The target is a bacterial DsbA oxidoreductase, from a family known for forming disulfide bonds in proteins. Its site spans an acidic helix, an exposed strand edge, and neighbouring loops and hydrophobic side chains.

Target sequence: MIEEYSDFQCPACKQFYPTLKQILQEFPGQVKLVYNDFPLRTIHPNGAAAAEAGQCAFAQDAFWEYHDLLFQRQSVWSPELELDPIFTGYAVELGLDEATFSACLASDSTVASITEDEAEANQASVNSTPTIFVNGERMIGPSYDDLRAKVAEQLGQ

Starting minibinder, 82 residues: QNLVMVTLPDGTEYIVLGARPEDGTLNMLVRRVSDGKPFLAIEYEDKNGEIAYDLFPISEEEFQRKIKEFRENKLNRKEIVR

Structure prediction before any mutation:
């Protein structure tokens, strides 16, 4: 199991995203990924809003499609001031219900869900992104070679 | 540091170590920053629409039991196997 603590507005997390995707593809059916929101609120002013949009996609069973789109288009939404139309537009592109998604963005429940992940990050002493745990072993922004070696080791390969 | 925290109106600070949304409230497992003492904090909206907190001291044993319970019963677990 890989547990990830990540920030959609973090450039290092965007750079790490392809590495993690490749690991999952190289070990099909053998690796479970758990994604936890950890927006670096002091330096990334739109990270929490992106995490909330991801949570709204989760509510419609589309978290992973929305997650991929947020990283792929990070350069588009990251500098913007009016995020709700952009994030709702992404939801519509994925075939999600527009009215439900827009209402979800205004909901306090998305804030509570992000707080749940942040509290677990505090418990795990996470203070940077991307931070991962491979079967409980911490790795901070690992290289592809280091991550692949660790995953292969944990799988007995 | 990027710690999620609760700060009361009197300036007392608590680090949040667990959170669970419940029917219009947020139940939080916190430690007071000044001495590390564990509390259950219940965040709610008062009659004026302002955020308020009820704090209940709890034992270290109960705190650790609740931390495990919150993690095992997490409502928003985003997971995948490809």
């Amino acid at each position: 199991m890989i547990e990830e603590y990540s920030d959609f507005q973090c450039p290092a997390c965007k750079q790490f995203y392809p590495t993690l995707k490749q690991i999952l593809q190289e070990f099909p059916g053998q690796v479970k990924l758990v994604y936890n929101d950890f927006p670096l609120r002091t330096i990334h002013p739109n990270g929490a809003a992106a995490a909330e949009a991801g949570q709204c996609a989760f509510a419609q069973d589309a978290f992973w499609e929305y997650h991929d789109l947020l990283f792929q288009r990070q350069s588009v939404w990251s500098p913007e001031l009016e995020l709700d139309p952009i994030f709702t537009g992404y939801a519509v592109e994925l075939g999600l219900d527009e009215a439900t998604f827009s209402a979800c963005l205004a909901s306090d429940s998305t804030v509570a869900s992000i707080t749940e992940d942040e509290a677990e990050a505090n418990q795990a002493s996470v203070n940077s992104t991307p931070t991962i745990f491979v079967n409980g072993e911490r790795m901070i922004g690992p290289s592809y070679d280091d991550l692949r070696a660790k995953v292969a080791e944990q799988l007995g390969q | 540091q990027n710690l999620v925290m609760v700060t009361l109106p009197d300036g007392t600070e608590y680090i949040v170590l667990g959170a669970r949304p419940e029917d219009g409230t947020l139940n939080m497992l916190v430690r007071r920053v000044s001495d590390g003492k564990p509390f259950l904090a219940i965040e709610y909206e008062d009659k004026n629409g302002e955020i308020a907190y009820d704090l209940f001291p709890i034992s270290e044993e109960e705190f650790q039991r609740k931390i495990k319970e919150f993690r095992e019963n997490k409502l928003n677990r985003k997971e995948i196997v490809r």

Every structure and binding outcome here was computed rather than measured.

## Candidate 1

Asparagine went in place of Ile15, tryptophan of Leu75 and phenylalanine of Arg82. On the target, Ile15 had touched Asn122, Leu75 had grazed Glu116, and Arg82 had paired with Asp68. Together they brought a predicted decline in binding. Trp75 reached target Ser113 and Phe82 lay against Leu24, but Asn15 lost contact and the salt bridge vanished, perhaps outweighing that packing.

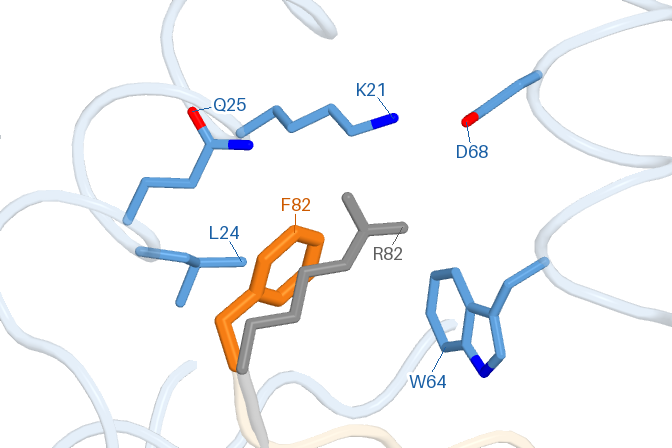
Phenylalanine (orange) in place of Arg82 (gray), with target Lys21, Leu24 and Asp68 (blue). Only one of the repeated predictions is pictured each time, with dashes for its possible hydrogen bonds; a bond that most other predictions lack is treated as absent in the text.

## Candidate 2

Lysine went in place of Ala19, tryptophan of Lys78 and leucine of Val81. The originals had met target Thr115, Asp117 and Gly29, respectively. The target was predicted to be engaged far worse than by the working design. No reliable pose emerged; crowding or lost charge pairing could explain it.

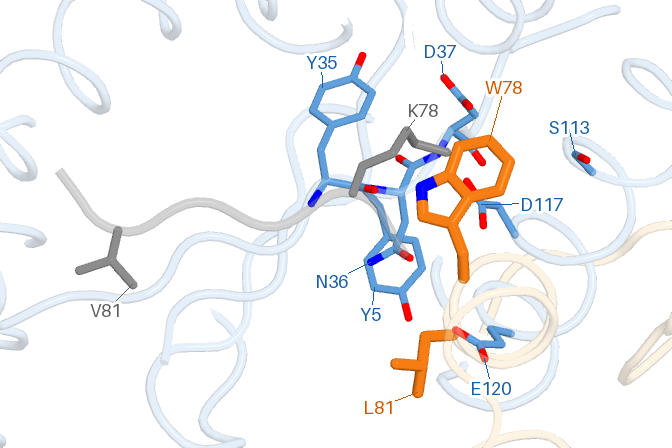
Tryptophan and leucine in place of Lys78 and Val81, overlaid on the earlier pose near target Asp37 and Asp117.

## Candidate 3

Tyrosine went in place of Ile67, a helix residue resting on target Gln123. The modelled interface bound worse. Tyrosine touched the same partner, so the contacts do not explain why.

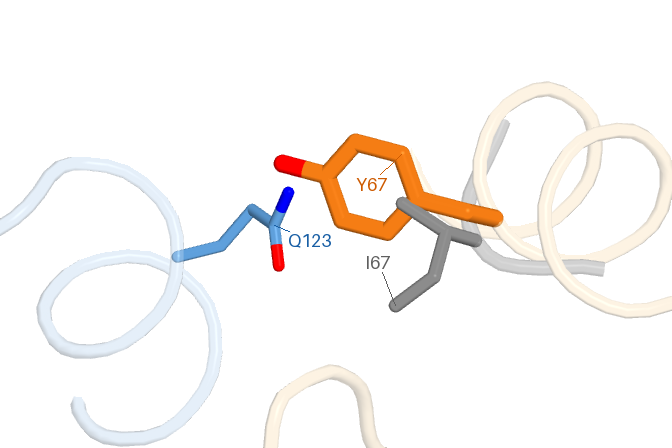
Tyrosine in place of Ile67, beside target Gln123.

## Candidate 4

This candidate had valine in place of Ala19, lysine of Ile67 and aspartate of Glu79, which had touched target Thr115, Gln123 and Lys32, respectively. It was expected to show far weaker binding. Its placement was uncertain, and no single replacement could be blamed.

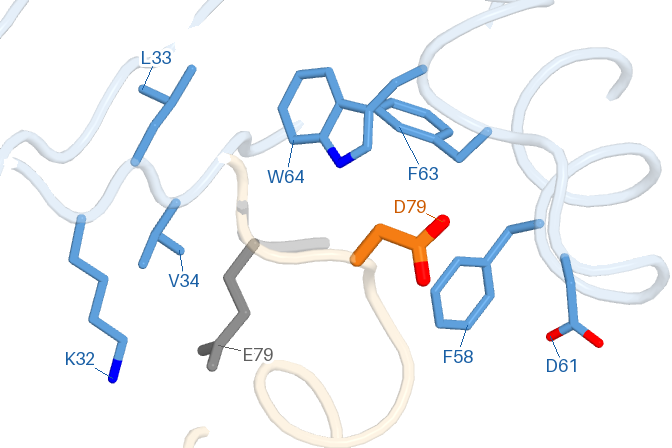
Aspartate in place of Glu79, near target Lys32, Val34 and Trp64.

## Candidate 5

Glycine went in place of Glu79, just beyond the binder's helix, where glutamate had lain against target Lys32 and Val34. The binder appeared to bind more tightly in the model, and this became the working design. Glycine itself made little contact, but binder Arg71 and Arg77 gained salt bridges to target Glu120 and Glu116, and Leu75 settled on Val34. Glycine's flexibility probably let the helix reseat, although Lys78 left target Tyr35.

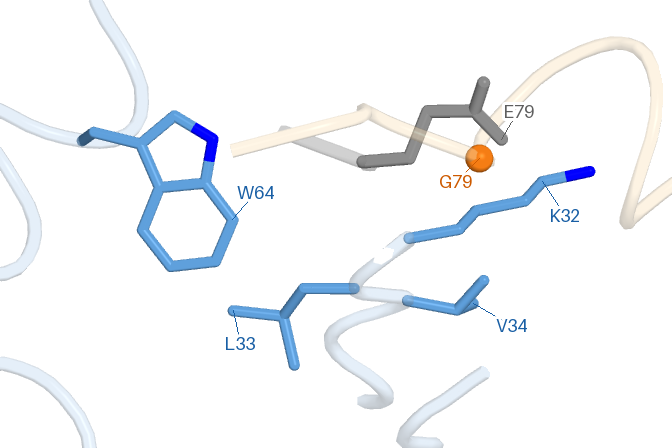
Glycine in place of Glu79, near target Lys32 and Val34.

## Candidate 6

Asparagine went in place of Gln1, phenylalanine of Leu17 and serine of Ala19, previously against target Leu40, Asn122 and Thr115, respectively. The result was a predicted decline in binding. Ser19 hydrogen-bonded to the target's Glu116 backbone and Phe17 reached Gln123, but binder Leu26 left Thr115, suggesting a less snug sheet.

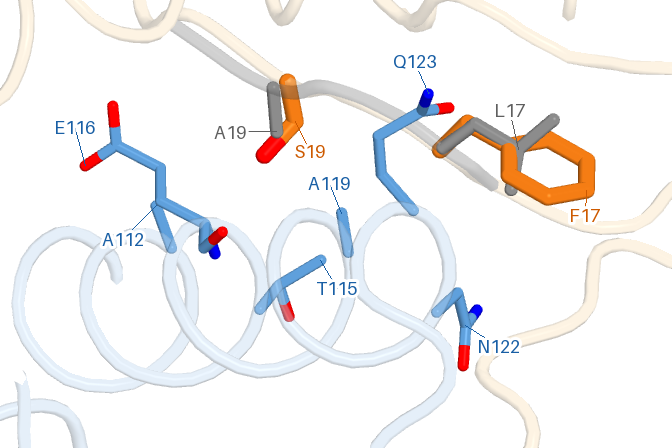
Phenylalanine and serine in place of Leu17 and Ala19, near target Glu116 and Gln123.

## Candidate 7

Histidine went in place of Leu3, arginine of Lys74 and asparagine of Lys78. Leu3 had brushed target Asn122, while both lysines had paired with Asp117. Predicted engagement was far worse, with no dependable pose. Disrupted charge pairing along the acidic helix is a plausible cause.

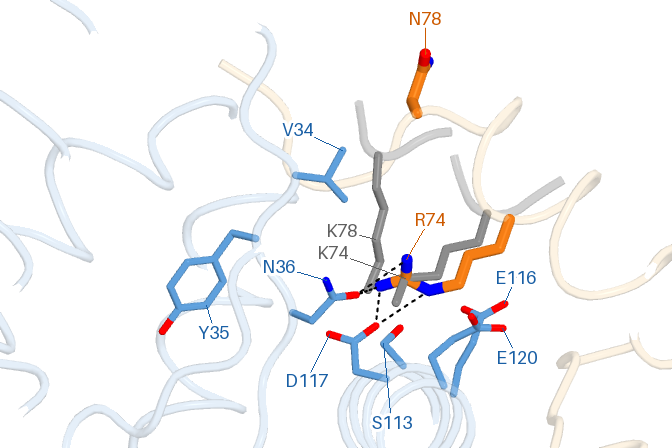
Arginine and asparagine in place of Lys74 and Lys78, near target Asp117 and Glu120.

## Candidate 8

Tyrosine went in place of Ile80, a tail residue that touched target Trp64 and bonded backbone to backbone with Leu33. The modelled interface bound about the same, so isoleucine stayed. Tyrosine added target Phe58 and Phe63 and kept the backbone bond, which may matter more than extra packing.

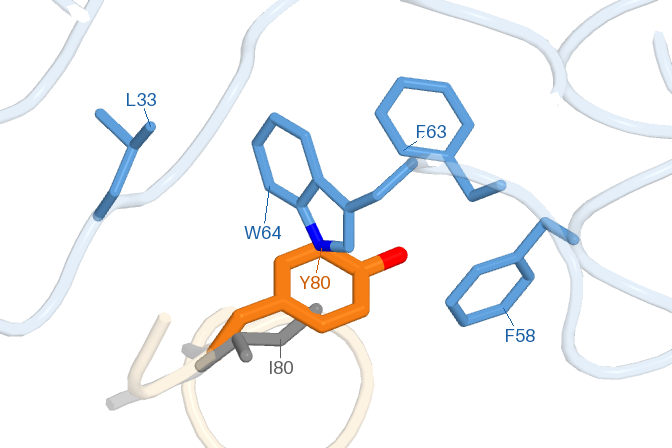
Tyrosine in place of Ile80, near target Phe58, Phe63 and Trp64.

## Candidate 9

Arginine went in place of Lys78, glutamate of Gly79 and valine of Ile80. The originals had respectively paired with target Asp117, skimmed the strand and bonded to Leu33. Weaker binding was expected. Arg78 gained target Tyr35 and Asp37, but binder Arg71 lost its salt bridges and Leu75 left Val34, apparently undoing the seating glycine had allowed.

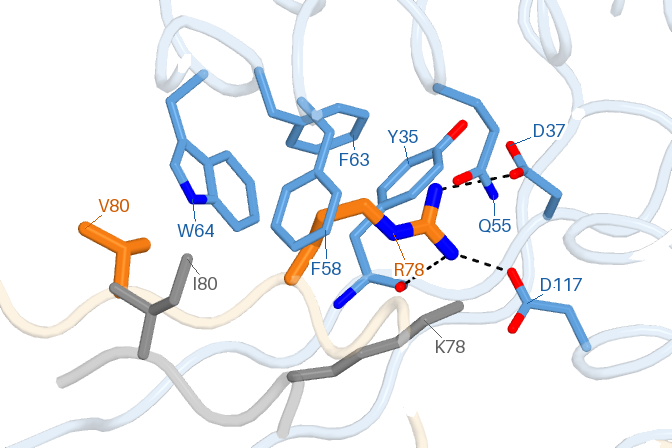
Arginine and valine in place of Lys78 and Ile80, near target Tyr35, Asp37 and Trp64.

## Candidate 10

Valine went in place of Ile80 and methionine of Arg82. Both originals had touched target Trp64, and arginine also Leu24. The binder was predicted to bind more tightly, and both replacements were kept. Val80 retained its backbone bond, while Met82 nestled against target Leu24, Leu33 and Trp64. A flexible, uncharged chain plausibly suits that hydrophobic patch, though neither replacement was tested alone.

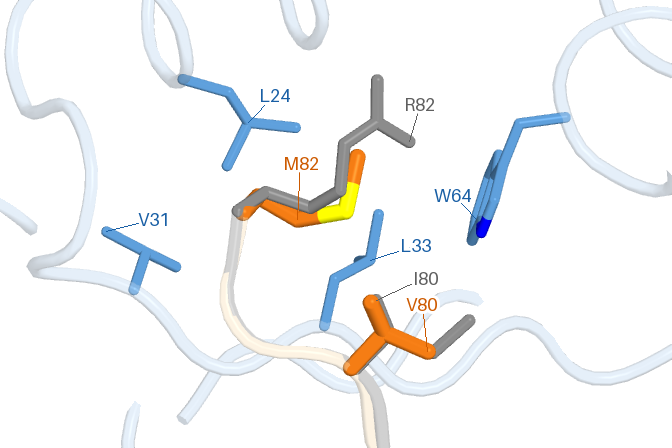
Valine and methionine in place of Ile80 and Arg82, near target Leu24, Leu33 and Trp64.

## Candidate 11

Isoleucine went in place of Val16, phenylalanine of Leu75 and glutamate of Lys78, whose respective target partners included Asn122, Val34 and Asp117. A steep decline in predicted binding followed. Ile16 and Phe75 kept their partners, but Glu78 faced target Glu116 and Asp117, and binder Lys74 lost its bridge to Glu120. Charge repulsion seems the likeliest cause.

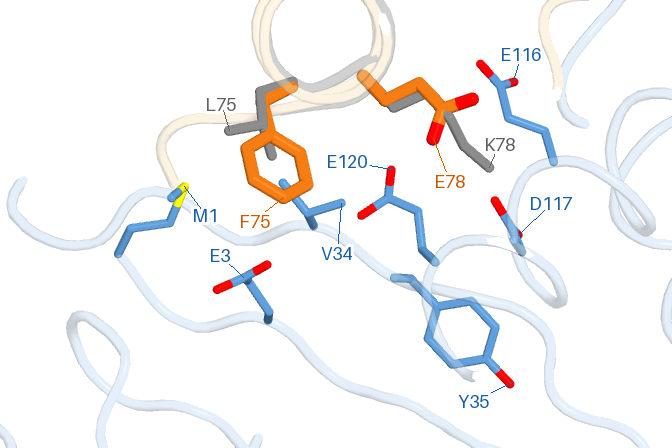
Phenylalanine and glutamate in place of Leu75 and Lys78, near target Val34 and Asp117.

## Candidate 12

Alanine went in place of Val4, a first-strand residue touching target Glu118 and bonding through its backbone to Asn122. Modelled engagement was about as good as before, and valine stayed. Both contacts survived, suggesting the extra methyl groups contributed little.

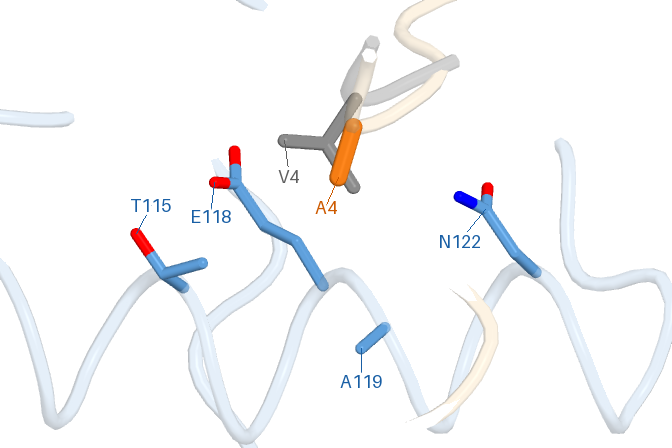
Alanine in place of Val4, near target Glu118 and Asn122.

## Candidate 13

Alanine in place of Val4, beside target Glu118, now came with threonine in place of Val81, which had rested on Gly29. The computed interface bound far worse. Local contacts held, yet binder Leu75 lost its packing and Arg77 its salt bridge. Since alanine alone was neutral, threonine was probably responsible, perhaps by shifting the tail and helix.

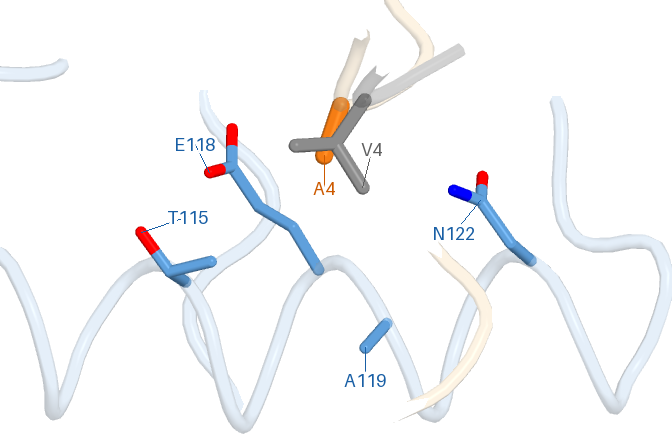
Alanine in place of Val4, with target Thr115, Glu118 and Asn122.

## Candidate 14

Arginine went in place of Lys74, which had bridged target Asp117 and Glu120, and glutamate in place of Gly79, which had skimmed the strand. Far weaker binding was expected. Arg74 paired with target Glu116 instead of Glu120, and Glu79 with Lys32, while binder Leu75 lost its packing and Arg77 its bridge. The new pairings apparently could not compensate.

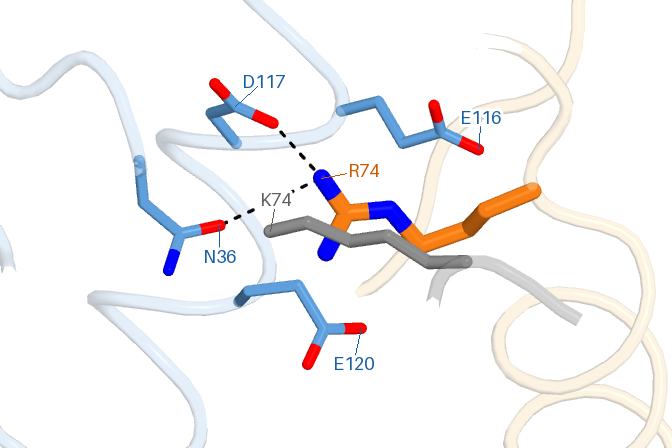
Arginine in place of Lys74, near target Glu116, Asp117 and Glu120.

## Candidate 15

Alanine went in place of Val4, isoleucine of Pro21 and serine of Thr25, all in the sheet. Val4 had touched target Glu118, Pro21 had touched Ala112 and Glu116, and Thr25 had no lasting partner. The modelled binder bound more tightly, and all three were carried forward. Ile21 rested on target Ala112, and the backbone of binder Leu17 gained a bond to Gln123. Removing proline may have relaxed the strand, but serine's share is unknown.

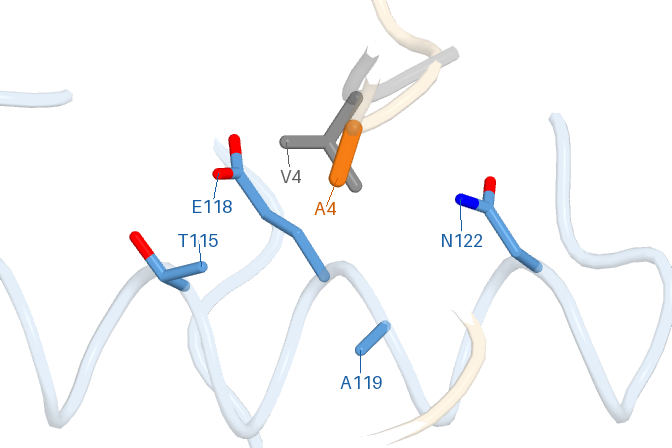
Alanine in place of Val4, beside target Glu118, Ala119 and Asn122.

## Candidate 16

Lysine went in place of both Arg71 and Val80, and arginine in place of Met82. Arg71 had bridged target Glu3 and Glu120; the others had bonded to Leu33 and Val31. Predicted binding fell sharply. Lys71 lost both bridges, Lys80 took over target Asp117 from Lys78, and Arg82 now bonded to Leu33, suggesting the tail had slipped out of register.

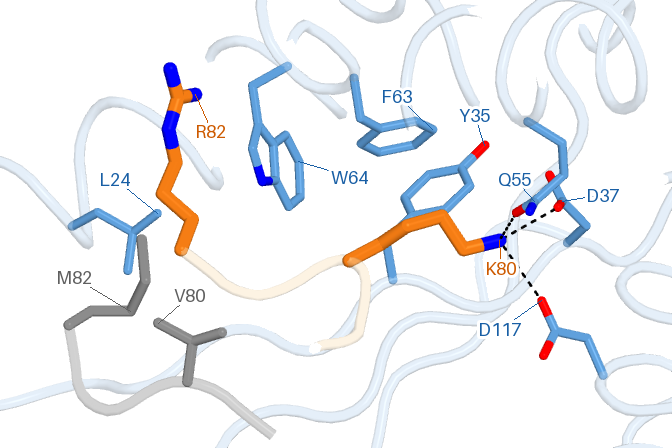
Lysine and arginine in place of Val80 and Met82, with the old binder overlaid on the new pose near target Tyr35, Trp64 and Asp117.

## Candidate 17

Glutamate went in place of Leu17, arginine of Ala19 and asparagine of Lys74, which had met target Gln123, Thr115 and Asp117, respectively. Predicted engagement was far worse, and no trustworthy pose was found. Bulk at position 19 and lost charge at 74 are both plausible causes.

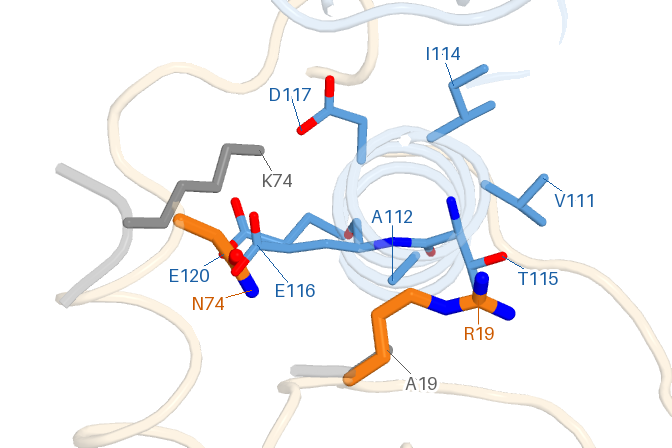
Arginine and asparagine in place of Ala19 and Lys74, overlaid on the earlier pose near target Thr115 and Asp117.

## Candidate 18

Tyrosine went in place of Ile21, which lay on target Ala112. The computed interface bound much the same, so isoleucine stayed. The ring found only that same partner, so its bulk presumably added little.

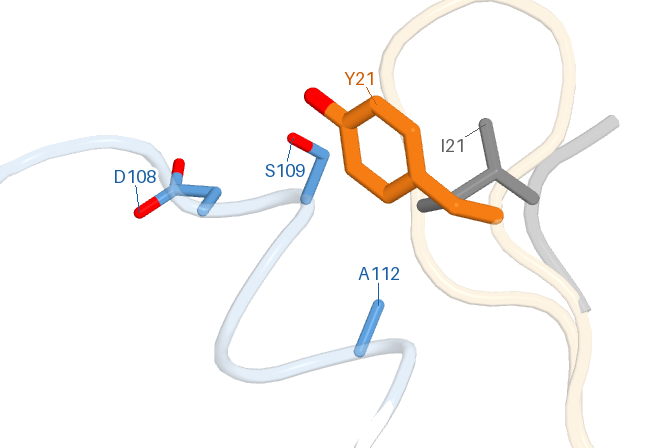
Tyrosine in place of Ile21, near target Ser109 and Ala112.

## Candidate 19

Proline went in place of Ile21, arginine of Glu45 and glutamate of Gly79. Ile21 had touched target Ala112, Glu45 nothing consistently, and Gly79 the strand only lightly. Far weaker binding was expected. Arg45 paired with target Asp108 and Glu79 lay on Val34, but binder Leu75 lost its packing and Arg77 its bridge, again suggesting an unseated helix.

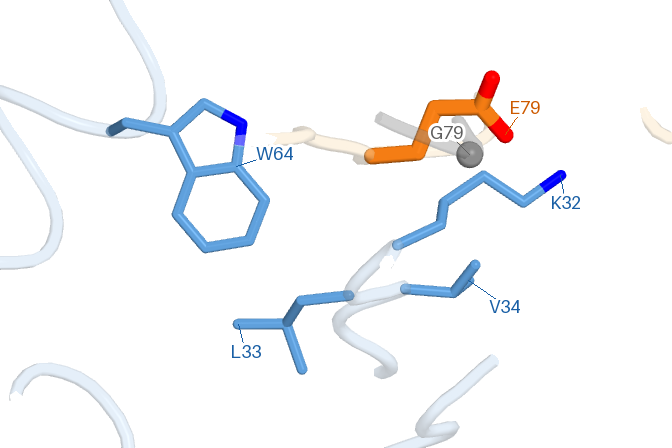
Glutamate in place of Gly79, near target Lys32, Val34 and Trp64.

## What the predictions favor

Candidate 15 was best overall, with a confidently modelled interface and far better predicted binding than the start. It carried Ala4, Ile21, Ser25, Gly79, Val80 and Met82.

Final sequence: QNLAMVTLPDGTEYIVLGARIEDGSLNMLVRRVSDGKPFLAIEYEDKNGEIAYDLFPISEEEFQRKIKEFRENKLNRKGVVM

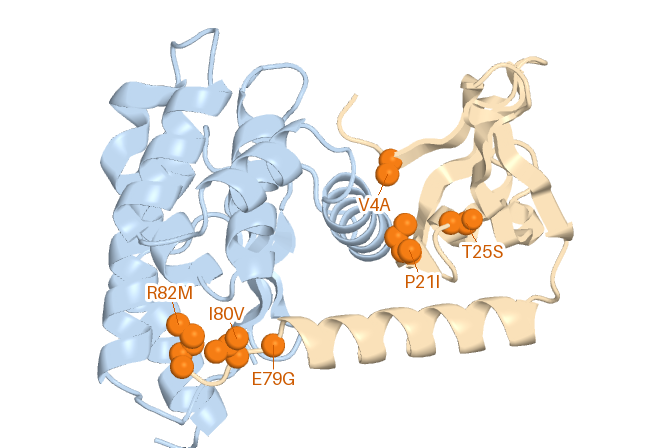
The final complex, target pale blue and binder pale orange, with side chains changed from the start as orange spheres.

The predictions favor positive charge facing the target's acidic helix, supplied by binder Arg71, Lys74, Arg77 and Lys78. Glycine at 79 appears to help seat that face, with Leu75 on target Met1 and Val34. Beyond it, they favor a hydrophobic tail, Val80, Val81 and Met82, whose backbone pairs with target Leu33 and Val31. Elsewhere the binder's Asn2 holds a target loop, its backbone at 4, 16 and 17 bonds to target Asn122 and Gln123, and Leu17, small Ala19 and Ile67 provide packing.

Positions 4, 21 and 80 tolerated some change in size. The predictions argue against glutamate at 79 and tyrosine at 67 and, less certainly because replacements came together, against larger residues at 19, losing either lysine at 74 or 78, threonine at 81 and a charged tail.